Side-chain swaps in a nanobody against a SPOR domain-containing protein

The target was a SPOR domain-containing protein from Methyloceanibacter.

Target sequence: MAEPATETEETQEPAEIAALDPVTLPPAANDGSTRYGIEIGSVAKRDELRPLWREYLTKHAALVAGLQPRRVRAPDNRWRLIAGPFANAQDAEGACSLFKRAERPCAATVYAGDAL

Starting nanobody, numbered sequentially along the chain: QVQLVESGGGVVQTGDSLMLSCTVSGHILDIIVNGWFRQTPRKQREFVAAIYVVNGFTIYGNSVKGRFTVSRDNAKNMVYLRMNSLKPEDTAVYFCAVLSVGSDDASDPDDYAYWGQGTQVTVSS

All structures and binding changes described here were computed predictions, and none was measured.

The first mutant carried S103P in CDR3, where the serine only grazed target A62. In silico, the swap sharply lowered affinity relative to the starting design, which remained the reference. No reliable pose emerged. Proline restricts the backbone and lacks an amide hydrogen, so it may have distorted the loop.

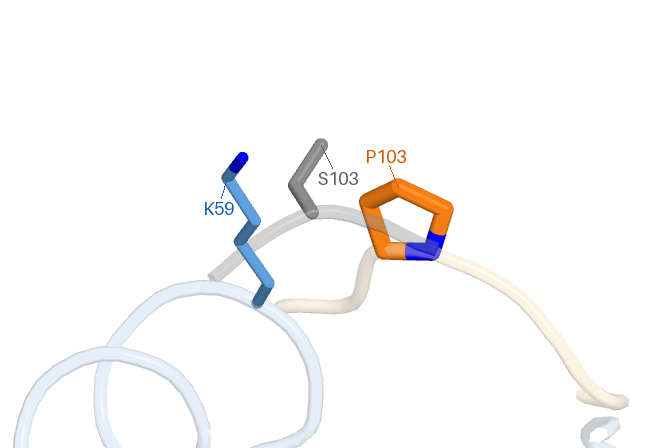
Close-up of S103P near target K59, with the old side chain in gray, the new one in orange and target residues in blue. Dashes in these pictures mark polar contacts in a single prediction; the description keeps to bonds found in a majority of the models.

L99F/D104E changed two CDR3 residues. L99 had brushed target A62, and D104 had lain loosely against target K59, H60, A61 and A62. The model indicated severely impaired binding, and the pair was dropped. The complex could not be placed with confidence. Both swaps enlarged a side chain and might have crowded the loop, but their effects could not be separated.

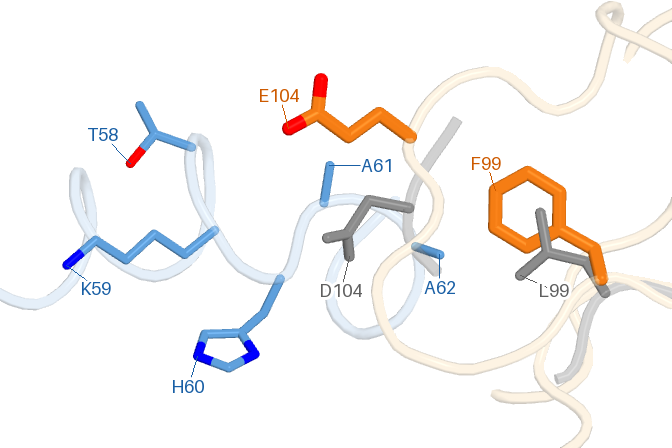
Close-up of L99F/D104E with target residues T58 to A62.

I32V removed one carbon from a CDR1 residue that packed against A62 and L98, both in target helices. Under this swap, the predicted interaction was favored, and the mutant became the reference. V32 kept the contact with A62 but no longer reached L98. A lost contact does not explain a gain, although valine may have fitted more easily while keeping the position nonpolar.

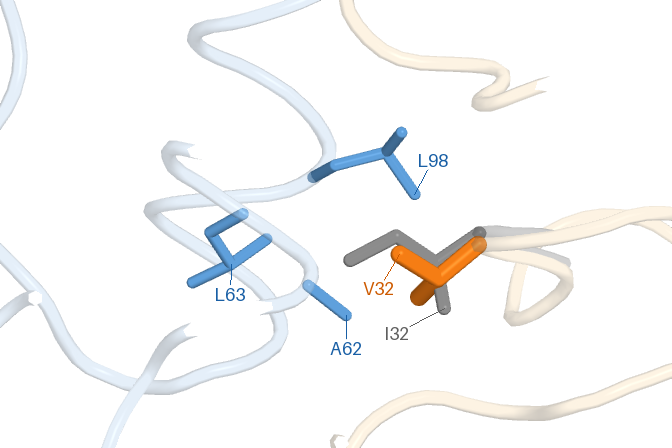
Close-up of I32V with target A62, L63 and L98.

Y52R/D104E combined swaps in CDR2 and CDR3. Y52 had rested on target A62 and A65, while D104 now packed against target H60 and hydrogen-bonded to the backbone of target A61. With the reference as the baseline, the pair greatly reduced computed affinity and was discarded. No dependable pose was found. Two alanines offer little to a charged arginine, but D104E could equally have been responsible.

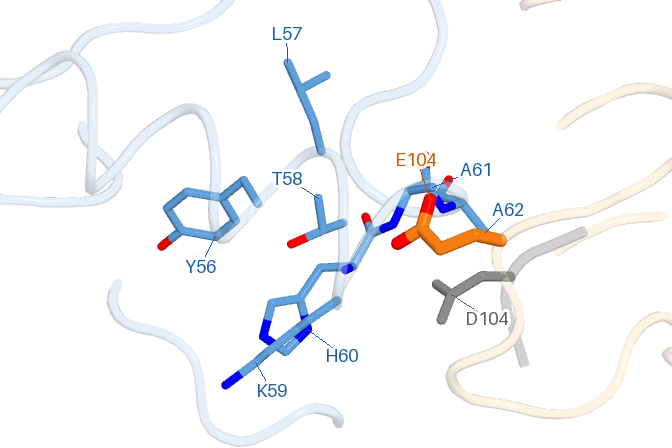
Close-up of D104E, laid onto the earlier design's pose, with target residues Y56 to A62.

D30Q neutralized a CDR1 aspartate that formed a salt bridge with target R101. For the binder carrying it, modelled association was strongly disfavored, and D30 was kept. The mutant had no convincing pose. Glutamine can hydrogen-bond to arginine, but it is uncharged and longer than aspartate, and either difference could have undone the pairing.

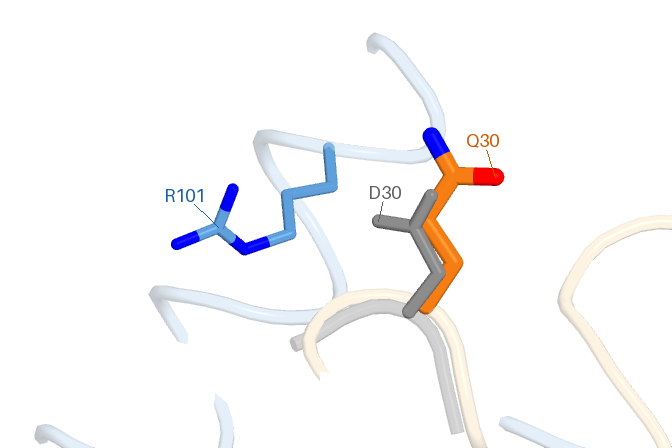
Close-up of D30Q with target R101.

D104T replaced the CDR3 aspartate that lay against target H60 and bonded to the backbone of target A61. With the binder modified in this way, predicted affinity held steady, and the reference was unchanged. T104 packed against target K59 instead. Either the new contact made up for the old ones or this part of the loop contributed little.

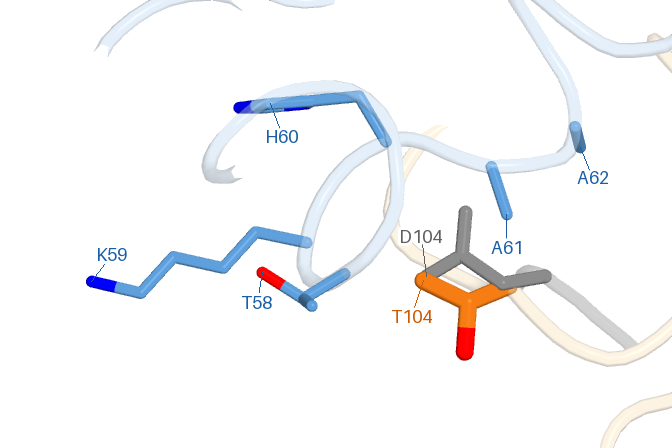
Close-up of D104T with target residues T58 to A62.

I31L moved the branch point of a CDR1 side chain that had only slight contact with target L98. In silico, affinity dropped steeply, and the swap was rejected. No trustworthy pose remained. So marginal a contact could not account for the loss. Isoleucine, which branches close to the backbone, may have helped to shape CDR1 itself.

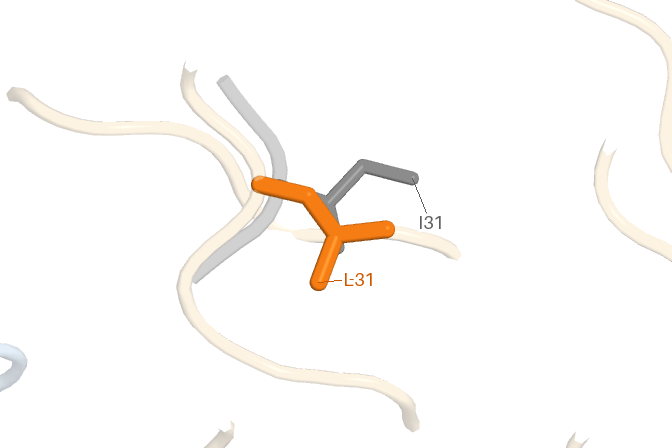
Close-up of I31L, with no target residue near enough to be drawn.

Y52F took the hydroxyl off the CDR2 ring that sat on target A62 and A65. The model reported improved binding, and this mutant, which also retained I32V, became the reference. F52 covered the same two alanines, but the pose shifted and binder V54 gained contact with target F99. A wholly nonpolar ring probably suited the alanine methyl groups better, and the shift may have seated V54 more fully.

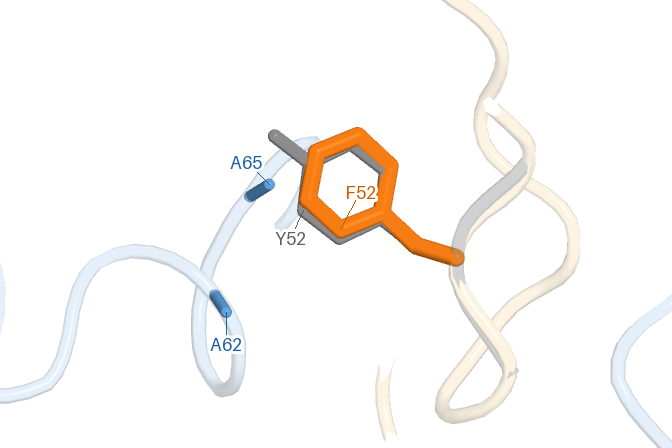
Close-up of Y52F with target A62 and A65, the old binder laid onto the new pose.

D111E lengthened a CDR3 aspartate that had no persistent contact with the target. Under this swap, the computed interaction was disfavored, and D111 stayed. E111 made no lasting contact either, yet the pose moved, separating binder V54 from target F99 and binder V101 from target R101. The effect was presumably indirect, perhaps through the conformation of CDR3.

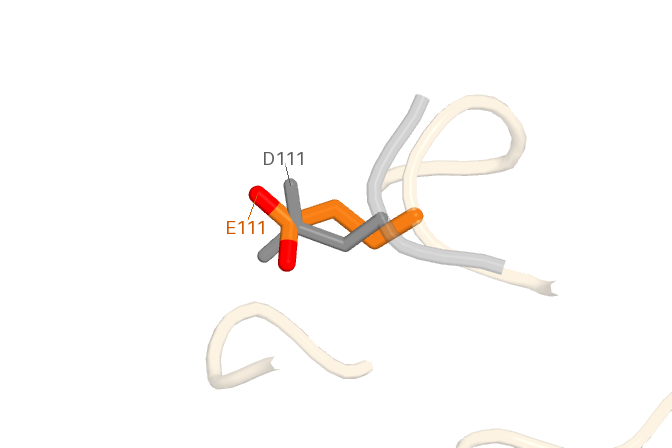
Close-up of D111E, with no target residue in drawing range.

L29R put a positive charge in CDR1, where the leucine had packed against target R101. Measured against the reference in the model, affinity stayed about level, and the swap was not adopted. The pose shifted, and R29 made a backbone hydrogen bond with R101. That bond may have offset the lost packing and any repulsion between the arginines.

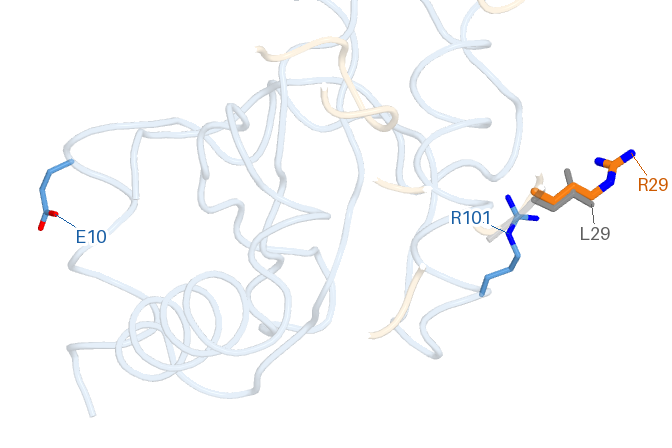
Close-up of L29R with target E10 and R101.

D30E kept the charge of the CDR1 residue that paired with target R101 but added a methylene group. For this mutant, predicted association fell far below that of the reference, which was retained. The pose changed, and E30 made only glancing contact with R101, without the salt bridge. Negative charge alone was therefore insufficient. Taken with D30Q, this suggested that the pairing depended on the short reach of aspartate.

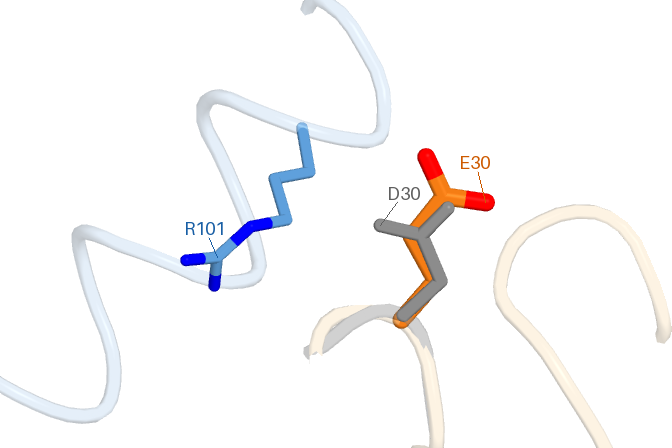
Close-up of D30E with target R101.

V53F placed an aromatic ring in CDR2, where the valine had packed against target L98. Once the binder was so modified, its modelled affinity fell heavily, and the mutant was set aside. F53 scarcely reached L98, the pose shifted, and neighboring binder V54 lost its contacts with target A95, L98 and F99. In this background, the ring seemed to draw V54 away from the target helix.

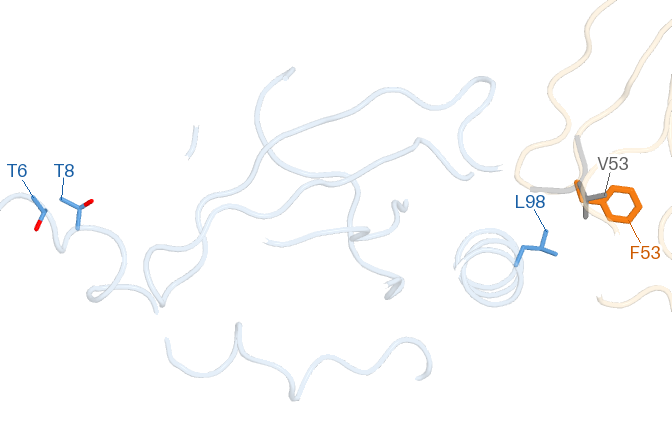
Close-up of V53F with target T6, T8 and L98.

L29F/V54G altered CDR1 and CDR2 together. L29 had lain against target R101, and V54 had nestled among target L63, F86, A95, L98 and F99. In silico, the pair weakened binding drastically, so the reference stood. The model found no secure pose. Glycine would leave that hydrophobic pocket empty and loosen the loop, which made it a plausible cause, although neither swap was tested alone.

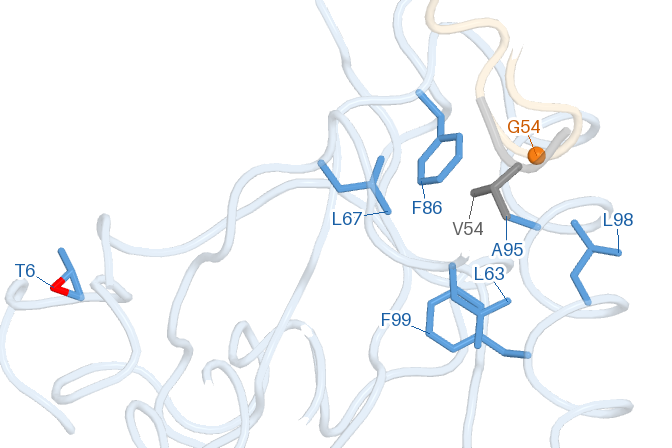
Close-up of V54G with target T6, L63, L67, F86, A95, L98 and F99.

D30Q/S103M replaced both the CDR1 partner of target R101 and the CDR3 serine that skimmed target A62. The computed result was badly impaired binding, and neither swap was kept. Again no pose was credible. D30Q had produced a similar loss by itself, so this mutant revealed little about methionine at position 103.

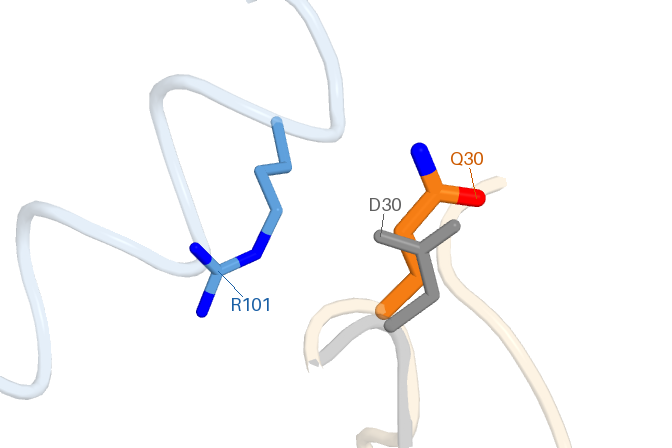
Close-up of D30Q with target R101.

V32L/V53Y enlarged two valines, one in CDR1 that touched target A62 and one in CDR2 that touched target L98. Under the double swap, the interaction was predicted to be favored, and the mutant became the reference. The pose shifted, and L32 packed against target A62, L63 and L98. Y53 only grazed L98, and binder D104 lost its hydrogen bond to the backbone of target A61.

Leucine may have fitted this nonpolar patch better than either valine or the original isoleucine, but the gain could be credited only to the pair. The contacts did not explain why tyrosine was accepted at position 53 when phenylalanine was not. Its hydroxyl or the accompanying leucine could have made the difference.

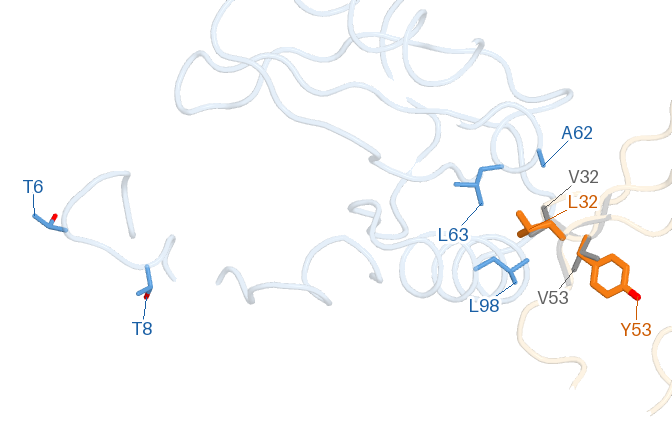
Close-up of V32L/V53Y with target T6, T8, A62, L63 and L98.

T58A/D111E changed a CDR2 residue and a CDR3 residue, neither of which touched the target consistently. Relative to the reference, the pair lowered predicted affinity by a wide margin and was not carried forward. The new residues also stayed clear of the target. Binder V54 left target L98 and F99 for L67, while binder N55 gained a hydrogen bond to the backbone of target G66. These contacts apparently made a poor substitute for packing on the helix. D111E had been unfavorable in an earlier reference, so the share due to T58A was uncertain.

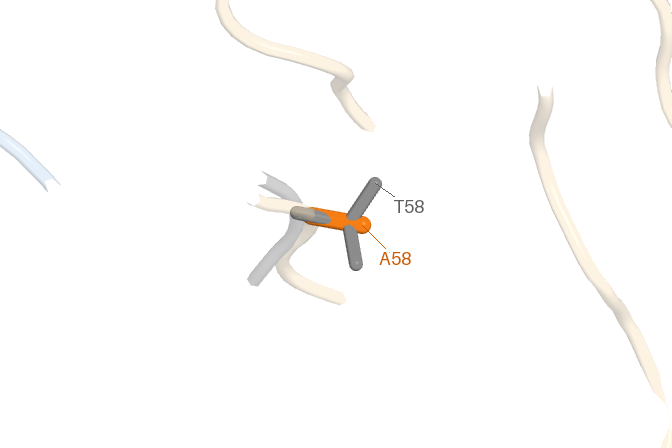
Close-up of T58A, with no target residue close enough to be shown.

S103L introduced a larger, nonpolar side chain at the CDR3 position that brushed target A62. For this binder, modelled association was on par with the reference, which stayed in place. L103 touched A62 just as lightly. The position evidently had room for bulk, supporting the inference that proline had been harmful through its effect on the backbone.

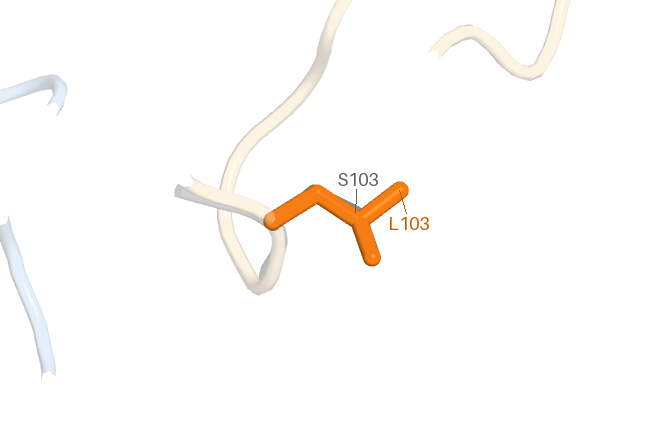
Close-up of S103L, with no target residue near enough to appear.

The best design was thus the V32L/V53Y mutant, which differed from the starting nanobody by I32L/Y52F/V53Y. Its interface was modelled with confidence, and its predicted binding was far better than at the start.

Best design: QVQLVESGGGVVQTGDSLMLSCTVSGHILDILVNGWFRQTPRKQREFVAAIFYVNGFTIYGNSVKGRFTVSRDNAKNMVYLRMNSLKPEDTAVYFCAVLSVGSDDASDPDDYAYWGQGTQVTVSS

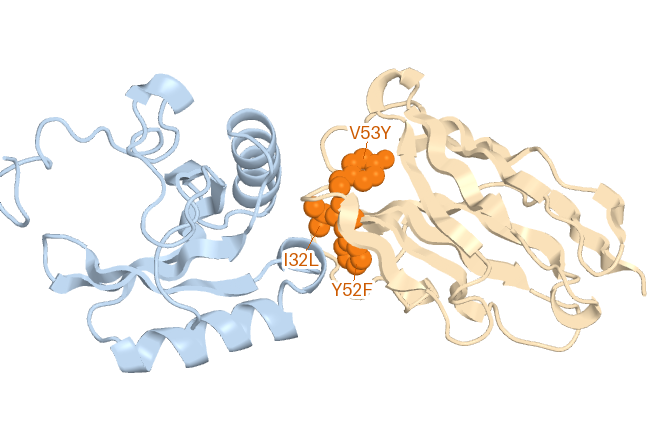
The whole final complex, with the target in pale blue, the binder in pale orange and the side chains that differ from the start as orange spheres.

Overall, the predictions favored a binder that covered the target's hydrophobic surface with well-fitted nonpolar side chains. Valine at binder position 54 occupied the pocket of target L63, F86, A95, L98 and F99, and several unfavorable mutants lost part of that packing. Leucine at 32, in company with tyrosine at 53, spanned target A62, L63 and L98. Phenylalanine at 52 was preferred to tyrosine over target A62 and A65.

At the edge of this surface, target R101 called for aspartate at binder position 30, with binder L29 and V101 packing alongside. Binder N55 hydrogen-bonded to the backbone of target A65, and binder F57 covered target A65 and G66, although N55, F57 and V101 were never varied. Arginine at 29, leucine at 103 and threonine at 104 were tolerated without predicted gain.

The predictions argued against glutamine or glutamate at 30 and against phenylalanine at 53 as a lone swap. They also disfavored leucine at 31, proline at 103 and glutamate at 111, positions with little or no target contact that may have held the loops in shape. Arginine at 52, glycine at 54 and glutamate at 104 appeared only in unfavorable pairs, and so remained suspect without being individually implicated.